Target, a RelE-family toxin from a Nocardioidaceae toxin-antitoxin system: MKTEPHISGSAQNDIAHALEWSFETFGAAAEARYAALVAAAIAHAAQGPDGLGFKKRAELPGDVLSWHLSQSIMHSAGGRVRKPRHVLICRWVGDQLQVARLLHEVQDPALNFDPTTDWA

Starting binder, a 121-residue nanobody (VHH): QVQLVESGGGSVQAGGSLRLSCAASGVTFSILRMGWFRQAPGKQREFVAAIHLLINISYYADSVKGRFTITRDNAKNTMYLQMDSLKPEDTAVYYCNAVGDGDGGSVEEYWGQGTQVTVSS

The site lies mainly on two target helices, one carrying Q12, I15, A16, L19 and F23, the other A28, A29, E31, A32, A35, A36, V38, A39 and I42. The loop residue I7 borders it. The surface is largely nonpolar and rich in alanine, with the acidic E31 in its midst.

The starting binder lays CDR2 across both helices and reaches target E31 from CDR1. Its framework residues F37 and F47 meet target F23, and CDR3 runs past target A29 and A32 to G78 and G79. Residues are numbered sequentially along each chain, not by an antibody scheme.

All structures and binding outcomes here are computer predictions, not measurements. Each variant is built on the current lead, the best design so far, and compared with it. Swaps always refer to the binder.

## R33F

R33F on the binder: predicted binding is far down from the starting design. Binder R33, in CDR1, forms a salt bridge with target E31, and with phenylalanine there the binder has no reliable placement on the target. A phenyl ring offers a carboxylate neither a countercharge nor a hydrogen bond, so the lost pairing is the likely cause. The starting design remains the lead.

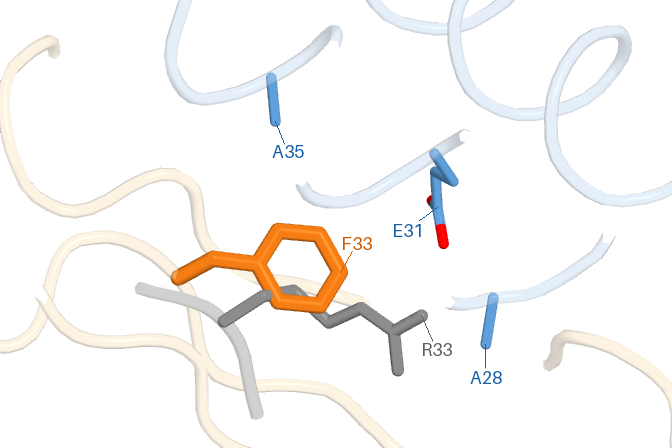
R33F near target A28, E31 and A35, with the old side chain in gray, the new one in orange and target residues in blue. These views use one predicted model apiece and draw its polar contacts as dashes; the discussion ignores those that don't recur across predictions.

## I57M+G105Y

The binder with I57M+G105Y is predicted to roughly match the current lead. In CDR2, M57 keeps the isoleucine's contacts with target Q12 and I15 and extends to A16. In CDR3, G105 has a backbone hydrogen bond with target G79, whereas Y105 only brushes G78 and G79. A gain and a loss may cancel, or neither may matter much. Neither swap is kept.

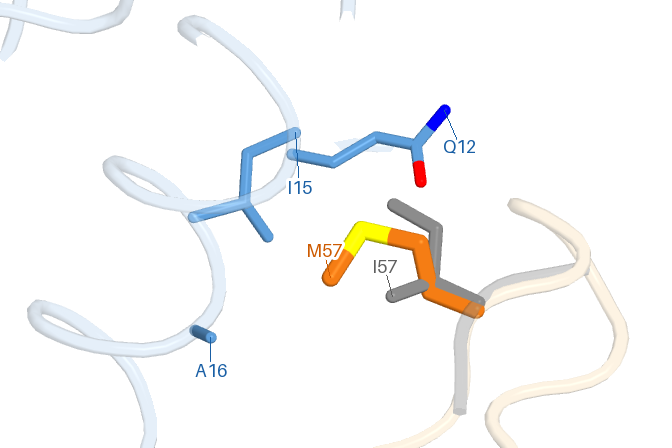
I57M beside target Q12, I15 and A16.

## S106R

According to the prediction, S106R makes the binder no better or worse at holding the target. S106, in CDR3, grazes target G78, and the arginine grazes G78 and G79. The new charge finds no partner, which suggests a position at the rim of the interface. The lead is unchanged.

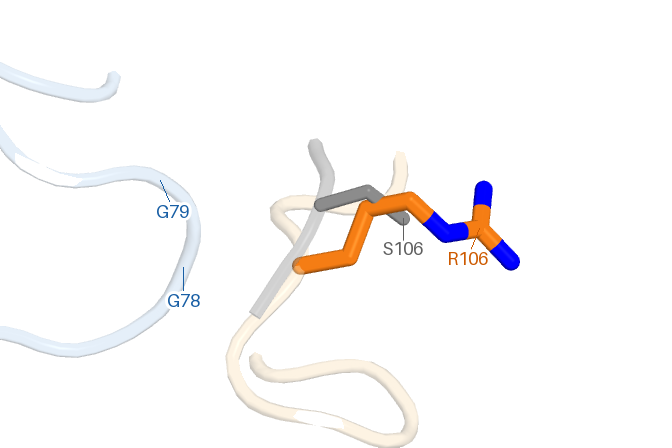
S106R with target G78 and G79.

## L32F+Y59N+S106R

L32F+Y59N+S106R on the binder: predicted binding is up on the current lead. In CDR1, L32 only skims target A36, A77 and G78, while F32 rests against A32, whose small methyl group leaves room for a flat ring. In CDR2, N59 keeps the contact with target A16 but gives up the tyrosine's contact with L19 and its hydrogen bond to E31. R106 makes no lasting contact.

The binder also shifts. Its R33 now lies against target E31 as well as pairing with it, L54 gains A35, and V99 gains A28. Binder F37 leaves target F23, and H52 loses A35 and its hydrogen bond to E31.

Since S106R alone changed little, the swaps at 32 and 59 are the likelier causes, though their shares cannot be separated. All three are carried forward.

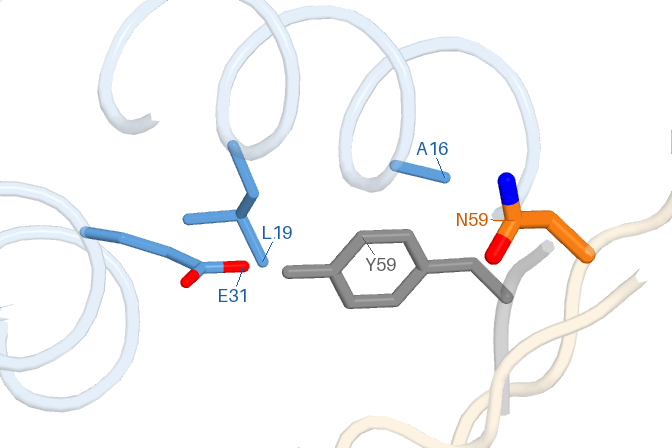
Y59N with target A16, L19 and E31.

## I57V+N59T+E109N

The binder with I57V+N59T+E109N is predicted to fall far short of the current lead. In the lead, binder I57 covers target Q12, I15 and A16, N59 touches A16, and E109 in CDR3 lies against F23. The variant yields no dependable complex. Valine and asparagine shorten the side chains at 57 and 109, and threonine adds a branch at 59. The hold on the first helix may weaken in several places, but no single swap can be blamed. None is kept.

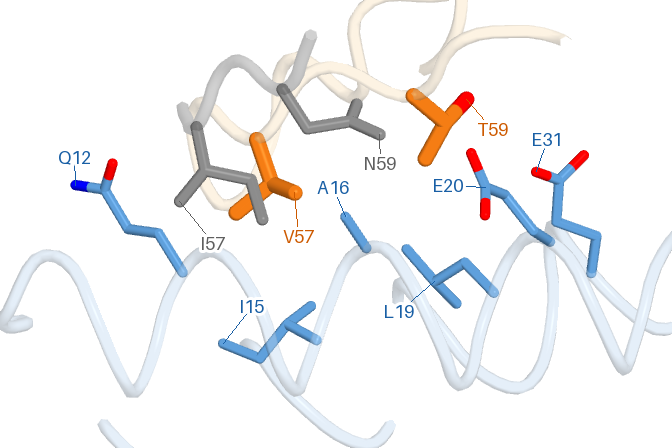
I57V+N59T near target Q12, I15, A16 and L19.

## R33S+V107F

According to the prediction, R33S+V107F makes the binder much worse at holding the target. The lead's R33 pairs with target E31, and its V107, in CDR3, nestles against A28, A29 and A32. The variant's position on the target is uncertain. Serine is short and uncharged, so, as with R33F, the salt bridge cannot form. Phenylalanine may also crowd the valine's spot, but losing the arginine could be explanation enough. The lead stands.

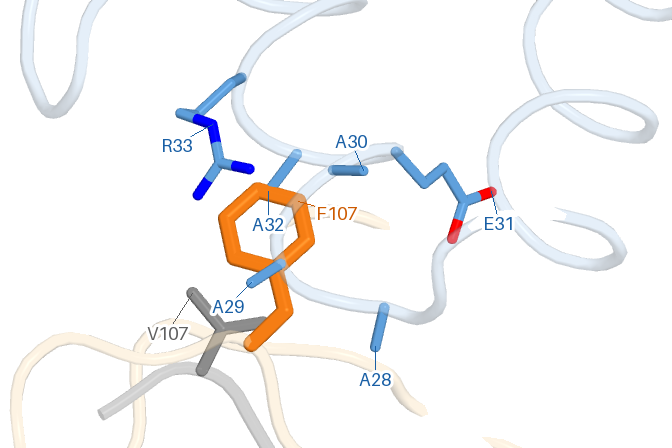
V107F near target A28, A29 and A32, with the variant laid onto the earlier design's pose.

## L54Y+I57Y

L54Y+I57Y on the binder: predicted binding is down from the current lead. The binder adopts a different pose. L54, in CDR2, sits on target A35 and A36, but Y54 leaves that helix and only glances off Q12. Position 57 moves from target Q12, I15 and A16 to A16, L19 and E20. Two larger side chains with polar tips may not fit the original arrangement, though either could drive the move. Both are dropped.

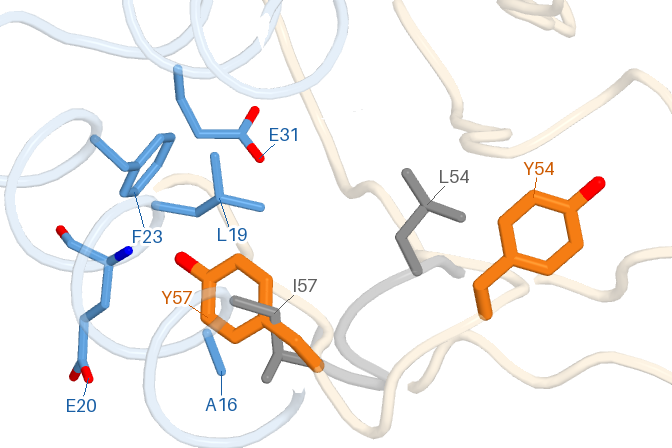
L54Y+I57Y near target A16, L19 and E20, with the old binder laid onto the new pose.

## F32Y+I55L

The binder with F32Y+I55L is predicted to outbind the current lead. Y32 keeps a ring against target A32. In CDR2, L55 retains the isoleucine's contacts with target V38 and A39 and adds A35. Leucine branches farther from the backbone, which may let it settle better on this nonpolar stretch. The new contact is at 55, but the tyrosine could contribute too. Both swaps enter the lead.

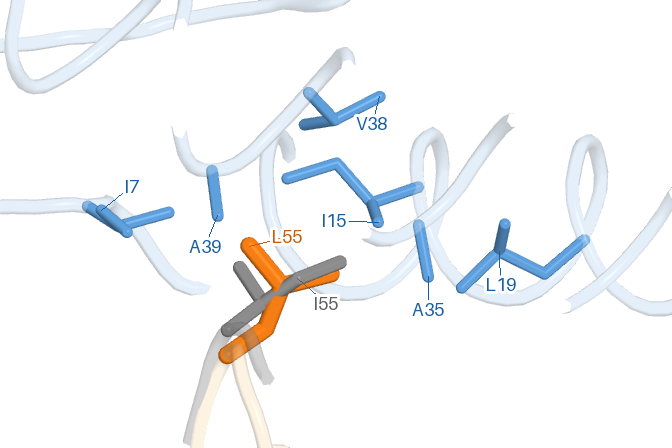
I55L among target I15, A35, V38 and A39.

## L54E+N59Y

According to the prediction, L54E+N59Y leaves the binder with a much poorer hold on the target. L54 rests on target A36, whereas E54 makes only faint contact with A36 and A39. Y59 touches target A16, as the asparagine does, without recovering its original hydrogen bond to E31. The binder shifts, R33 loses its close packing against target E31, and E109 comes away from F23. Alanines cannot compensate a carboxylate for lost water, so E54 is a plausible culprit, although the tyrosine may share the cost. Neither is kept.

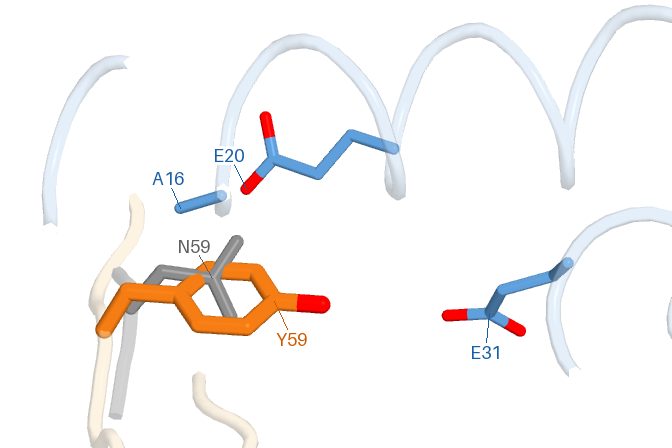
N59Y with target A16, E20 and E31.

## I57D+V107A

I57D+V107A on the binder: predicted binding is sharply down from the current lead. No trustworthy pose emerges. The lead's I57 lies against target Q12 and I15, and its V107 against A28, A29 and A32. Aspartate brings a charge to the first patch, and alanine offers less surface to the second. Either could be damaging, and together they probably loosen the grip on both helices. The lead stays as it is.

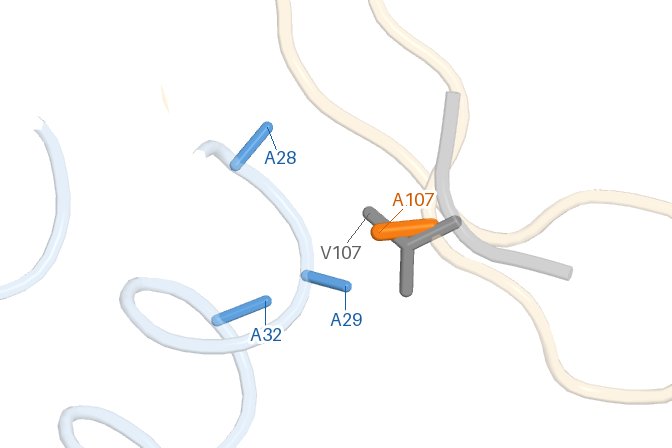
V107A near target A28, A29 and A32, with the variant laid onto the earlier design's pose.

## Y32K+I57Y+N59F

The binder with Y32K+I57Y+N59F is predicted to badly underperform the current lead. It cannot be placed with any certainty. Lysine replaces the ring on target A32 with a flexible, charged chain. The other swaps put large rings where binder I57 meets target Q12 and I15 and where N59 meets A16. Losing the first ring and crowding CDR2 are both possible causes. All three swaps are dropped.

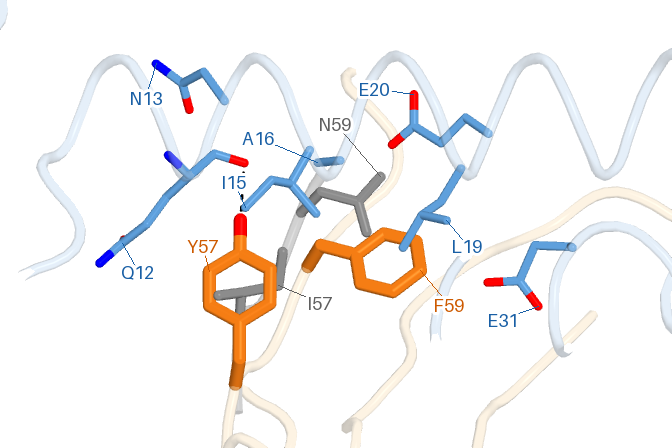
I57Y+N59F near target Q12, I15, A16 and L19.

## G100A+G105D

According to the prediction, G100A+G105D makes the binder better at holding the target. Neither CDR3 position has a persistent target contact, before or after. The gains appear elsewhere: the backbone of binder S58 hydrogen-bonds to target Q12, and V99 reaches F23. Replacing glycines can restrict a loop's motion and may help position its neighbors, but direct contacts do not explain this result. Both swaps are carried forward.

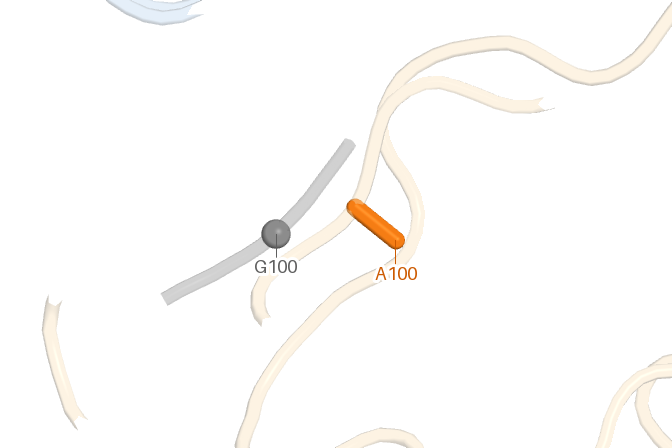
G100A, with no target residue close enough to be drawn.

## Y32E+H52F

Y32E+H52F on the binder: predicted binding is far below the current lead. E32 only skims target A32 and A36, in place of the tyrosine's firm contact with A32. In CDR2, F52 keeps the histidine's contact with target L19 and adds E31 and A35. The binder shifts, however, and L54 loses target A35, V99 loses F23, and the hydrogen bond from S58 to Q12 goes. An acid facing alanines and a nonpolar ring beside target E31 could each be costly. Neither swap is kept.

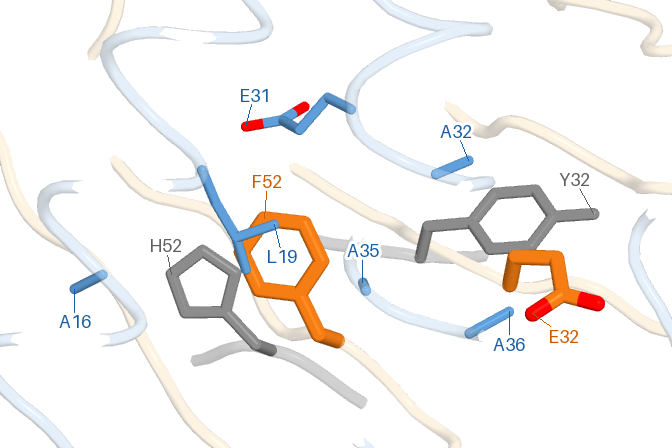
Y32E+H52F with target L19, E31, A32, A35 and A36.

## I57F

The binder with I57F is predicted to bind more strongly than the current lead. F57 lies against target Q12 and I15 but lacks the isoleucine's contact with I7. Binder H52 also loses target L19, L55 loses A35, and S58 loses its hydrogen bond to Q12. The contact pattern thus does not account for the gain, although this lone swap must be its source.

The broad ring may cover Q12 and I15 more closely than isoleucine or methionine does. Both variants with tyrosine here lost ground, perhaps because of its hydroxyl or because of their other swaps. F57 joins the lead.

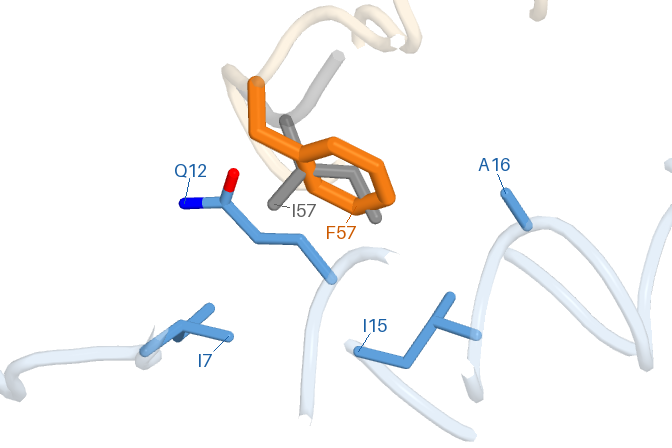
I57F with target I7, Q12, I15 and A16.

## Y32I+N59Y

According to the prediction, Y32I+N59Y makes the binder worse at holding the target. I32 keeps only a light touch on target A32, where the tyrosine sits firmly. Y59 presses on target A16, which the asparagine now just grazes. Elsewhere, binder F37 gains target F23, F47 gains E20, and L54 gains A39. These additions evidently do not make up for the loss of the ring at 32, the return of one at 59, or both. Neither swap is kept.

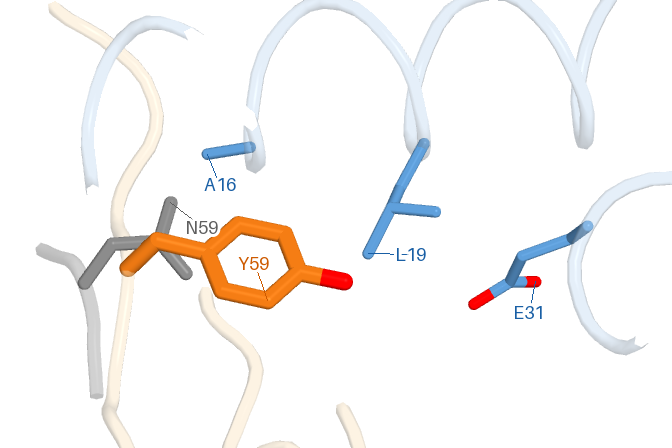
N59Y with target A16, L19 and E31.

## The resulting design

The best design overall is the I57F variant: QVQLVESGGGSVQAGGSLRLSCAASGVTFSIYRMGWFRQAPGKQREFVAAIHLLLNFSNYADSVKGRFTITRDNAKNTMYLQMDSLKPEDTAVYYCNAVADGDGDRVEEYWGQGTQVTVSS

It differs from the start by L32Y+I55L+I57F+Y59N+G100A+G105D+S106R. It is predicted to bind far better than the starting binder, and its interface is modelled with confidence.

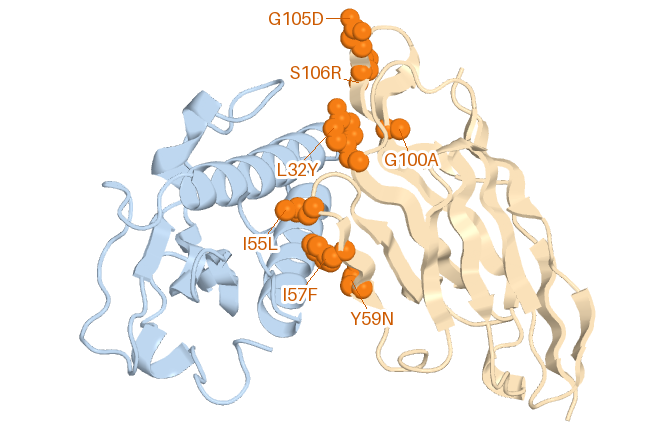
The whole final complex, with the target in pale blue, the binder in pale orange and the side chains that differ from the start as orange spheres.

## What this target wants

The predictions favor a salt bridge from binder R33 to target E31, surrounded by nonpolar contacts on both helices. The arginine has strong support, since both variants without it lose a reliable pose.

On the alanine-rich helix, they favor an aromatic ring at binder position 32 against target A32, leucine at 54 on A35 and A36, and leucine at 55 on V38 and A39. Binder V99 meets target A28, and V107 covers A28, A29 and A32. On the other helix, they favor phenylalanine at 57 against target Q12 and I15, the only improvement traced to a single swap, while binder E109 lies against F23. Asparagine at 59 and the replacement of glycines 100 and 105 with alanine and aspartate also belong to the favored design, despite little direct contact.

The predictions argue against removing R33, putting charges at 32, 54 or 57, bringing a ring back to 59, and making V107 either larger or smaller. Apart from R33, these warnings come from combined swaps and are less certain. Extra contacts alone are a poor guide here, as some variants gain them and still lose predicted binding.